# Nanobody substitutions against an acyl carrier protein

The surface covered by this nanobody lay on the acyl carrier protein of Malacoplasma iowae. It spanned helices and adjoining loops, with exposed hydrophobic side chains among serines and acidic residues.

Target sequence: MNIKNDVIKIIKNELNIDLNEKKMGINFKEFGVDSLEIMELIIKIESEFDLSFPDDELLKLKTVNDLIGLIEQIKK

Starting nanobody: QVQLVETGGGLVQPGGSLRLSCTASGFTISSRRGTWYRQAPGKQRELVAVILPNGRVINYTDSVRGRFTISRDNTKNMVYLQMNSLKPEDTAVYYCNVQNVNSWGQGTQVTVSS

Predicted structure:
Amino acid sequence: MNIKNDVIKIIKNELNIDLNEKKMGINFKEFGVDSLEIMELIIKIESEFDLSFPDDELLKLKTVNDLIGLIEQIKK
Amino acid sequence: QVQLVETGGGLVQPGGSLRLSCTASGFTISSRRGTWYRQAPGKQRELVAVILPNGRVINYTDSVRGRFTISRDNTKNMVYLQMNSLKPEDTAVYYCNVQNVNSWGQGTQVTVSS
Repeated sequence: MNIKNDVIKIIKNELNIDLNEKKMGINFKEFGVDSLEIMELIIKIESEFDLSFPDDELLKLKTVNDLIGLIEQIKK
Repeated sequence: QVQLVETGGGLVQPGGSLRLSCTASGFTISSRRGTWYRQAPGKQRELVAVILPNGRVINYTDSVRGRFTISRDNTKNMVYLQMNSLKPEDTAVYYCNVQNVNSWGQGTQVTVSS
């Protein structure tokens, strides 16, 4: 299982955004994703990965890299 | 038995108000995010608002910001949606859900018509 590739696929499917390495570190706001769209993504990820994000970590998420890191930490 | 029941919908004129209630049974919601969705005829279900366990609101969809307020009462195991200044485009079946619950209620119909 490659978490990074799975997340990129989910983001493409849910938000219709093609990610490259430069976009992985950019704040979601900078490529036009609002906070409610981020929540839709989070809910889909929780379902697909069968996990629950802690609320305090959820509020800190700013980038796709942040999201991937948090998934990896929970799955560890 | 895990169950979510939405109530409070109805027929209202534009500019009117309704308060929706979501009652959870068979489990407690105090540690779970609460959500409201809506589904208009012929459209996909859309997320309307999200509230954290502690009552902090994450956001609202742009079309309802300033008019709708999501809230919760953990002691009653309930989530609410106060809808003010209703518009015809708010017409939909409204559903609540909570974090990691894989069941849906029947929803409650809101119809805004002059």

All structures and binding changes were computed by a model that assessed each variant's interface, and none was measured. Residues are numbered sequentially along each chain, not by an antibody scheme. Substitutions always refer to the binder, and each design was compared with the parent sequence, the best one up to that point.

## Design 1: N59L

N59L, in CDR2, was predicted to boost binding greatly and was carried forward. Binder Asn59 had hydrogen-bonded to target Ser35 and packed against Ser35 and Leu36. Leucine gave up the bond, kept the packing and reached target Met39, which framework Leu47 now also touched. Although two other CDR2 contacts were lost, a nonpolar side chain probably suited this largely hydrophobic stretch of helix better than an amide.

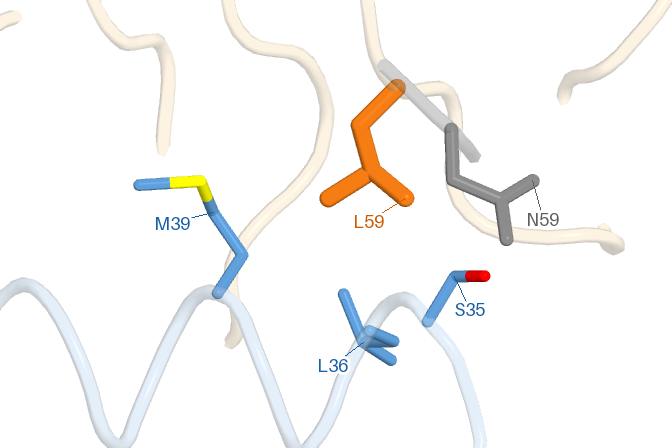
N59L beside target Ser35, Leu36 and Met39, with the old side chain gray, the new one orange and target residues blue. Each close-up shows one of several predicted models, with close polar atoms joined by dashes; the text counts only contacts that most of the models share.

## Design 2: R33V/R56I/L59I

R33V in CDR1, with R56I and L59I in CDR2, scored far below the parent sequence. Binder Arg33 had packed on target Met39 and formed a salt bridge with Glu46, which valine could not replace. The model found no reliable placement for this variant, so its new contacts and the cause of the drop remained uncertain.

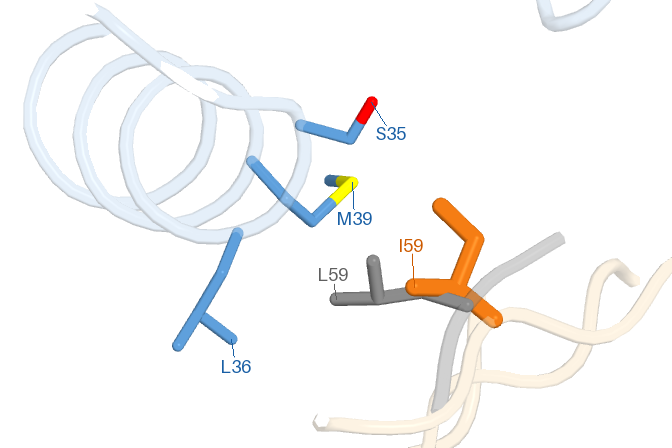
L59I near target Ser35, Leu36 and Met39, with the variant laid onto the earlier design's pose.

## Design 3: P53S

With P53S in CDR2, predicted affinity was higher, and this became the parent sequence. Binder Pro53 had only rested against target Asp55, whereas serine hydrogen-bonded to it through both backbone and side chain. Proline has no backbone NH to donate, so freeing that group may explain the gain. Elsewhere, binder Leu52 regained contact with target Leu59, and binder Gln99 bonded to the backbone of target Phe53.

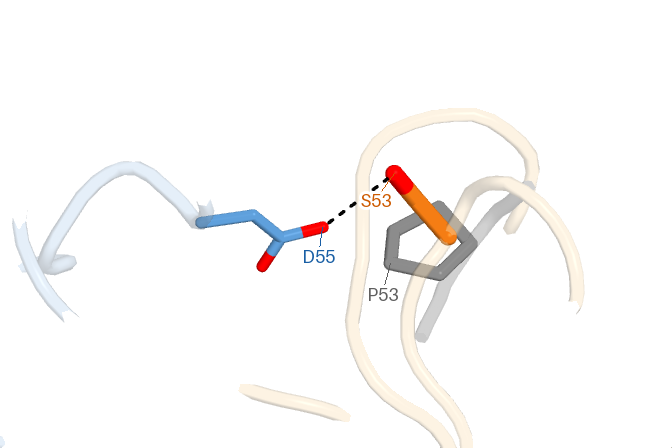
P53S beside target Asp55.

## Design 4: I58W

The CDR2 substitution I58W was predicted to diminish binding. Binder Ile58 had only grazed target Met39, Leu58 and Leu59. Tryptophan packed on Met39 and Leu59 and bonded to the Ser35 backbone, but binder Leu52 lost target Leu59 and binder Leu59 lost target Ser35. The bulky ring seemed to make its contacts at its neighbors' expense.

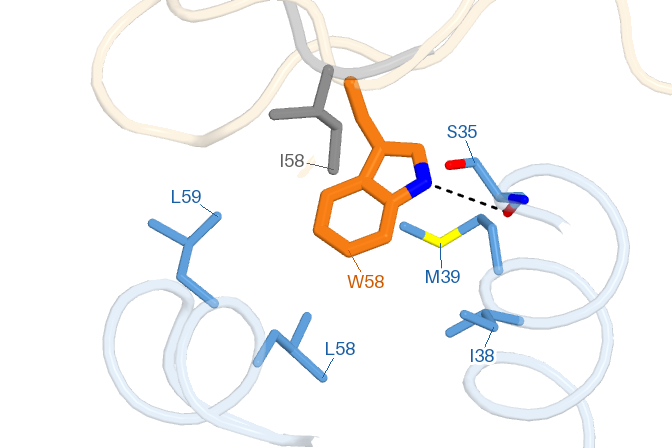
I58W among target Ser35, Ile38, Met39, Leu58 and Leu59.

## Design 5: I58P/L59N/N100L

Combining I58P and L59N in CDR2 with N100L in CDR3 gave a much lower predicted affinity. The proline packed on target Met39, but the restored asparagine traded its Met39 contact for a bond to Ser35, reversing the first design. Binder Leu100 touched target Ser52 without the hydrogen bonds Asn100 had made to that residue and the Leu51 backbone. Both losses could have contributed.

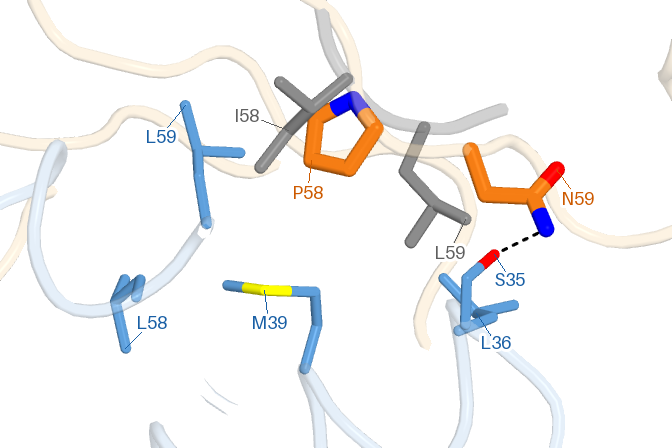
L59N and I58P with target Ser35, Leu36, Met39, Leu58 and Leu59.

## Design 6: V50F/R56K/L59I

Three CDR2 substitutions, V50F, R56K and L59I, together scored well below the parent sequence. Binder Phe50 added target Ile43 to valine's Met39 contact, Lys56 made no lasting contact, and Ile59 kept leucine's partners. Binder Arg33, however, left target Met39 and engaged Asp55. The new ring may have crowded it, though no substitution was isolated.

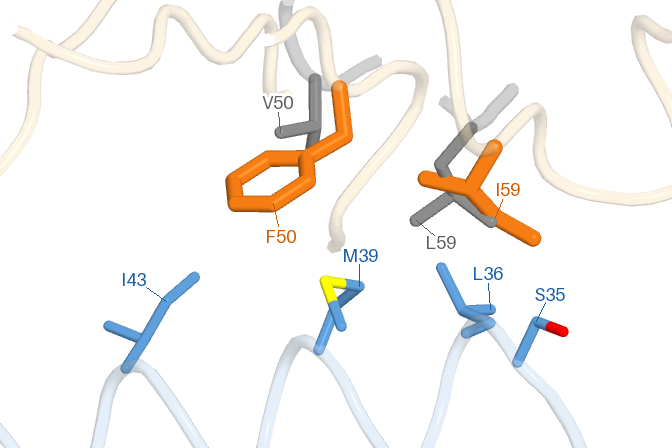
L59I and V50F with target Ser35, Leu36, Met39 and Ile43.

## Design 7: R33K/L52F/L59T

R33K in CDR1, joined by L52F and L59T in CDR2, was predicted to diminish binding sharply. The original side chains had together packed against target Ser35, Leu36, Met39, Asp55, Leu58 and Leu59. Lysine preserved the charge that had paired with target Glu46, but the complex was too uncertain to show what any replacement did.

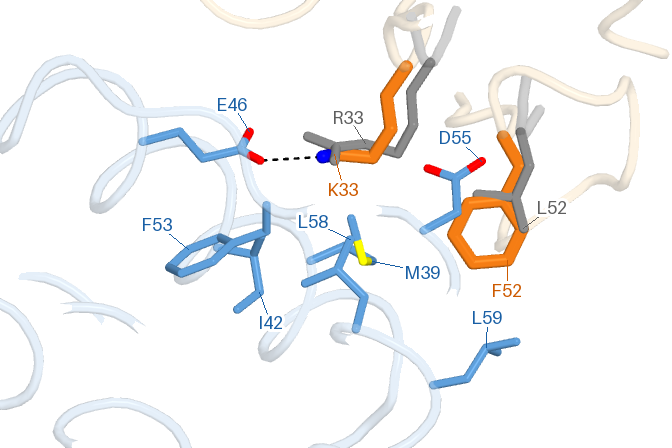
R33K and L52F with target Met39, Ile42, Glu46, Phe53, Asp55, Leu58 and Leu59.

## Design 8: R33F/L59I/N100S

R33F, L59I and N100S, one in each CDR, left predicted affinity about unchanged and were not kept. Binder Phe33 gave up the salt bridge but packed on target Met39, Ile43, Glu46 and Leu58, so broader packing may have compensated. Binder Ile59 and Ser100 preserved their predecessors' contacts. Isoleucine was thus tolerated here, a caution against blaming it for earlier drops.

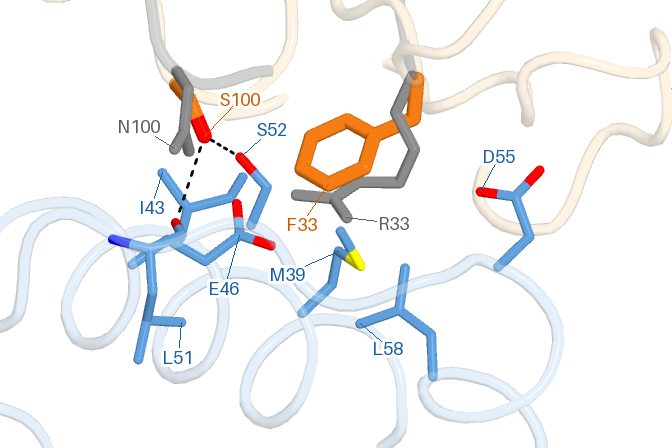
R33F and N100S with target Met39, Ile43, Glu46, Leu51, Ser52, Asp55 and Leu58.

## Design 9: R33Y/N54D/N102R

R33Y in CDR1, N54D in CDR2 and N102R in CDR3 scored above the parent sequence, and all three were carried forward. Binder Tyr33 packed as phenylalanine had and also hydrogen-bonded to target Glu46. Neither asparagine had made steady contact. Binder Arg102 now bonded to target Ser47 and formed a salt bridge with Asp50, while binder Asp54 sat near the like charge of target Asp55. Binder Arg56 also paired with target Asp56. The added pairings plausibly outweighed any repulsion, but credit could not be divided among the substitutions.

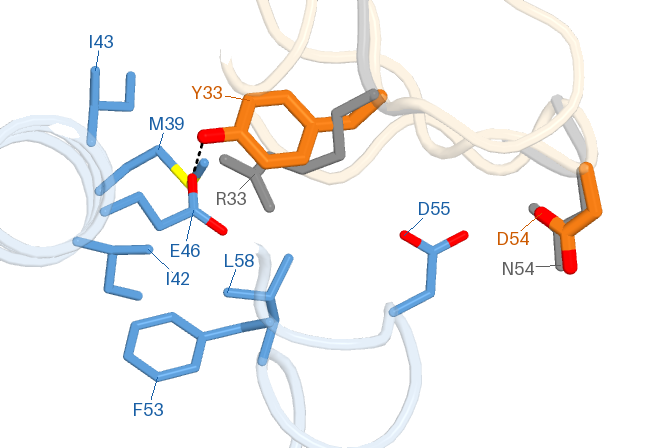
R33Y and N54D with target Met39, Ile42, Ile43, Glu46, Phe53, Asp55 and Leu58.

## Design 10: L59W

Predicted affinity was far lower with L59W in CDR2. Tryptophan retained leucine's packing on target Ser35, Leu36 and Met39 and added a bond to Ser35. Yet binder Tyr33 lost target Met39, and framework Leu47 lost both Met39 and Glu40. The ring was probably too large for a patch shared by several binder side chains.

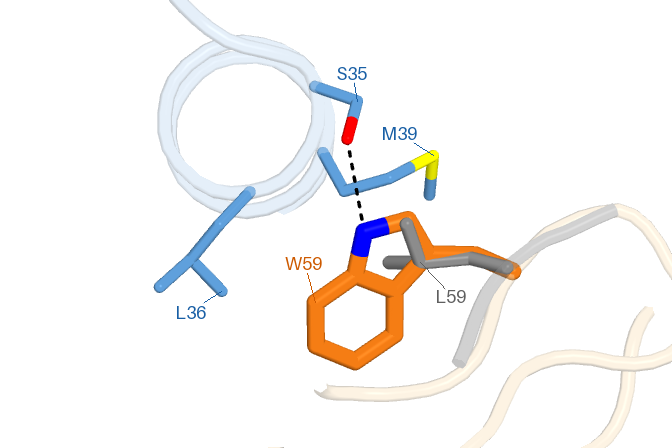
L59W against target Ser35, Leu36 and Met39.

## Design 11: Q99V

Q99V, in CDR3, was predicted to diminish binding greatly. Binder Gln99 had hydrogen-bonded to target Glu46 and the Phe53 backbone while packing on Glu46 and Ser52. Valine, short and nonpolar, held none of these contacts. Binder Asn100 also lost its bond to target Ser52, and binder Arg56 its salt bridge, suggesting that the glutamine supported more than its own site.

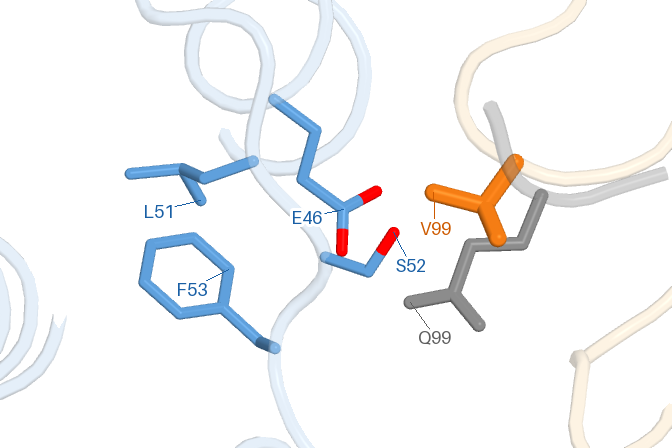
Q99V near target Glu46, Leu51, Ser52 and Phe53.

## Design 12: L52Y/S53N/L59E

The CDR2 combination L52Y/S53N/L59E scored far below the parent sequence. Binder Tyr52 extended leucine's packing to target Met39 and Leu58, and binder Asn53 kept the bonds to target Asp55. Binder Glu59, however, touched only target Ser35, abandoning Leu36 and Met39. A carboxylate beside hydrophobic residues on an acidic target was a likely liability, though it was not tested alone.

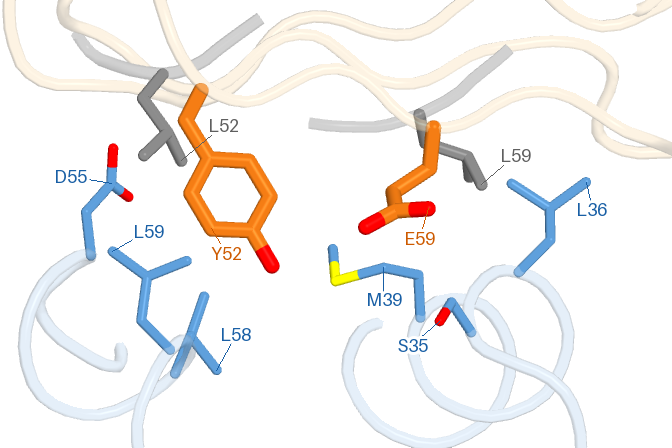
L52Y and L59E with target Ser35, Leu36, Met39, Asp55, Leu58 and Leu59.

## Design 13: Q99K

With Q99K in CDR3, predicted affinity was much lower. Lysine kept the bond to the target's Phe53 backbone, bonded to Ser52 and formed a salt bridge with Asp55. It lost target Glu46, however, and binder Arg102 lost its bonds to target Ser47. The new charge pair apparently could not replace the glutamine's arrangement of contacts.

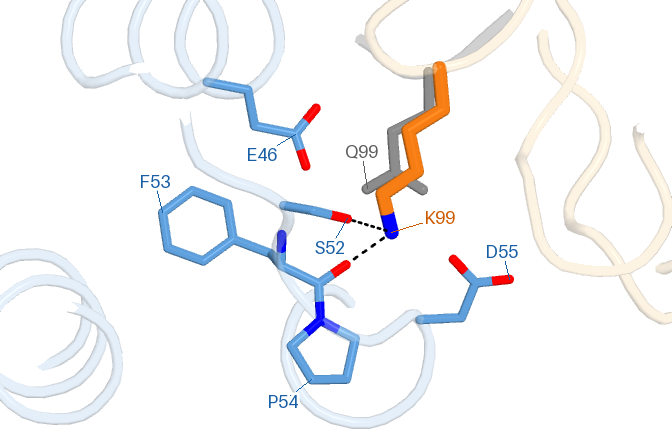
Q99K with target Glu46, Ser52, Phe53, Pro54 and Asp55.

## Design 14: S53A

S53A, in CDR2, scored level with the parent sequence, which was retained. Alanine lost the side-chain bond to target Asp55 but kept the backbone bond. This suggested that the hydroxyl mattered little, and that the earlier gain came mainly from removing proline.

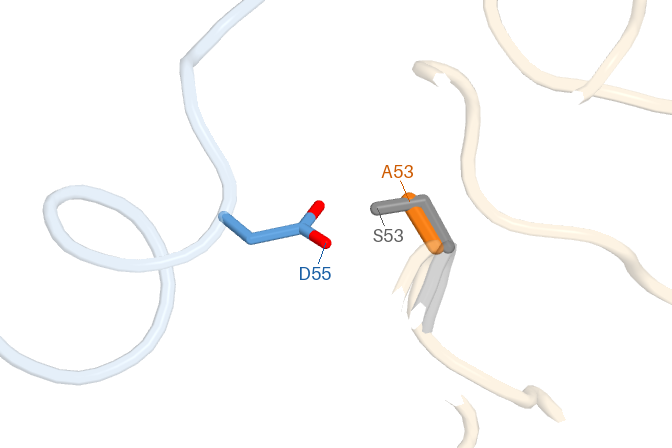
S53A beside target Asp55.

## Design 15: Q99R

The CDR3 substitution Q99R was predicted to diminish binding severely. Arginine bonded to and packed on target Ser52 but engaged neither Glu46 nor the Phe53 backbone, and binder Arg102 again lost target Ser47. All three replacements for the glutamine had lost Glu46, which pointed to a need for the amide's particular reach and geometry.

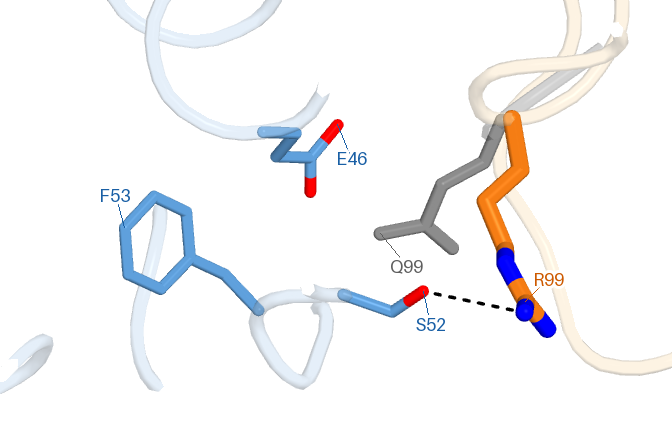
Q99R near target Glu46, Ser52 and Phe53.

## Design 16: S31D/R56T/L59N

S31D in CDR1, with R56T and L59N in CDR2, gave a lower predicted affinity. Binder position 31 made no steady contact before or after. Threonine removed the salt bridge to target Asp56, and asparagine again exchanged Met39 packing for a bond to target Ser35. Either loss, or the more negative charge facing an acidic target, could have been responsible.

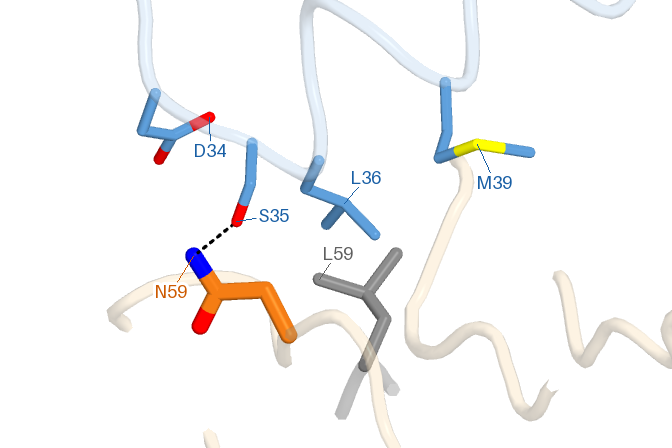
L59N with target Asp34, Ser35, Leu36 and Met39.

## Design 17: N100H

N100H, in CDR3, left predicted binding essentially unchanged and was not kept. Histidine preserved asparagine's bonds to target Ser52 and the Leu51 backbone, added one to Asp50, and packed on Asp50 and Leu51. The contacts did not explain why these additions brought no gain.

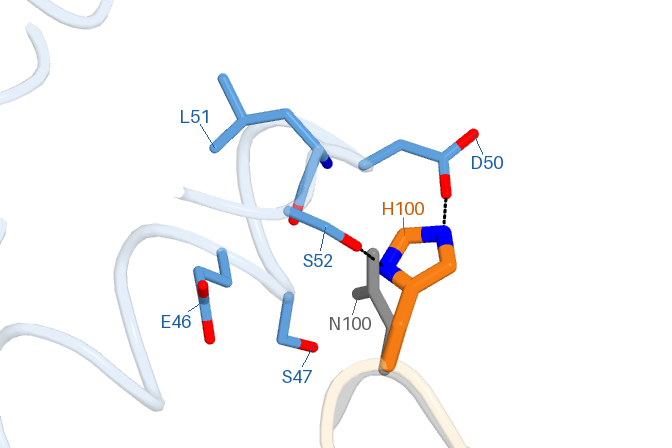
N100H with target Glu46, Ser47, Asp50, Leu51 and Ser52.

## The resulting nanobody

The best design overall was the ninth, carrying R33Y/P53S/N54D/N59L/N102R. It scored far above the starting nanobody, and its interface was modelled with confidence.

Final sequence: QVQLVETGGGLVQPGGSLRLSCTASGFTISSRYGTWYRQAPGKQRELVAVILSDGRVILYTDSVRGRFTISRDNTKNMVYLQMNSLKPEDTAVYYCNVQNVRSWGQGTQVTVSS

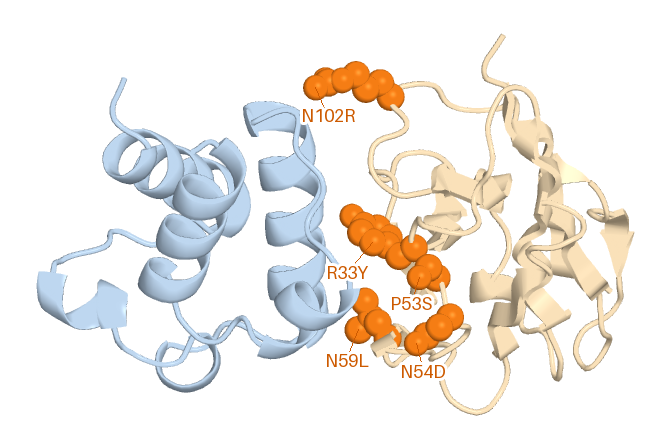
The whole final complex, with the target pale blue, the binder pale orange and side chains that differ from the start as orange spheres.

## What the predictions favored

The predictions favored close hydrophobic packing around target Leu36 and Met39. Leucine at binder position 59 served best, alongside binder Leu47 and Val50, while binder Leu52 covered target Leu59. At binder position 33, an aromatic ring could span target Met39, Ile43 and Leu58, with tyrosine also bonding to Glu46.

On the polar side, they favored glutamine at binder position 99, linking target Glu46 to the Phe53 backbone, and a free backbone NH at binder position 53 for target Asp55. Binder position 100 accepted asparagine, histidine or, in combination, serine, all of which bonded to target Leu51 and Ser52. Binder Arg56 and Arg102 paired with target Asp56 and Asp50, though their separate contributions were untested.

The substitutions to avoid in the binder were proline at 53, tryptophan at 58 or 59, polar or acidic side chains at 59, and valine, lysine or arginine at 99. A new contact was a poor trade in these predictions when it cost neighboring side chains their own.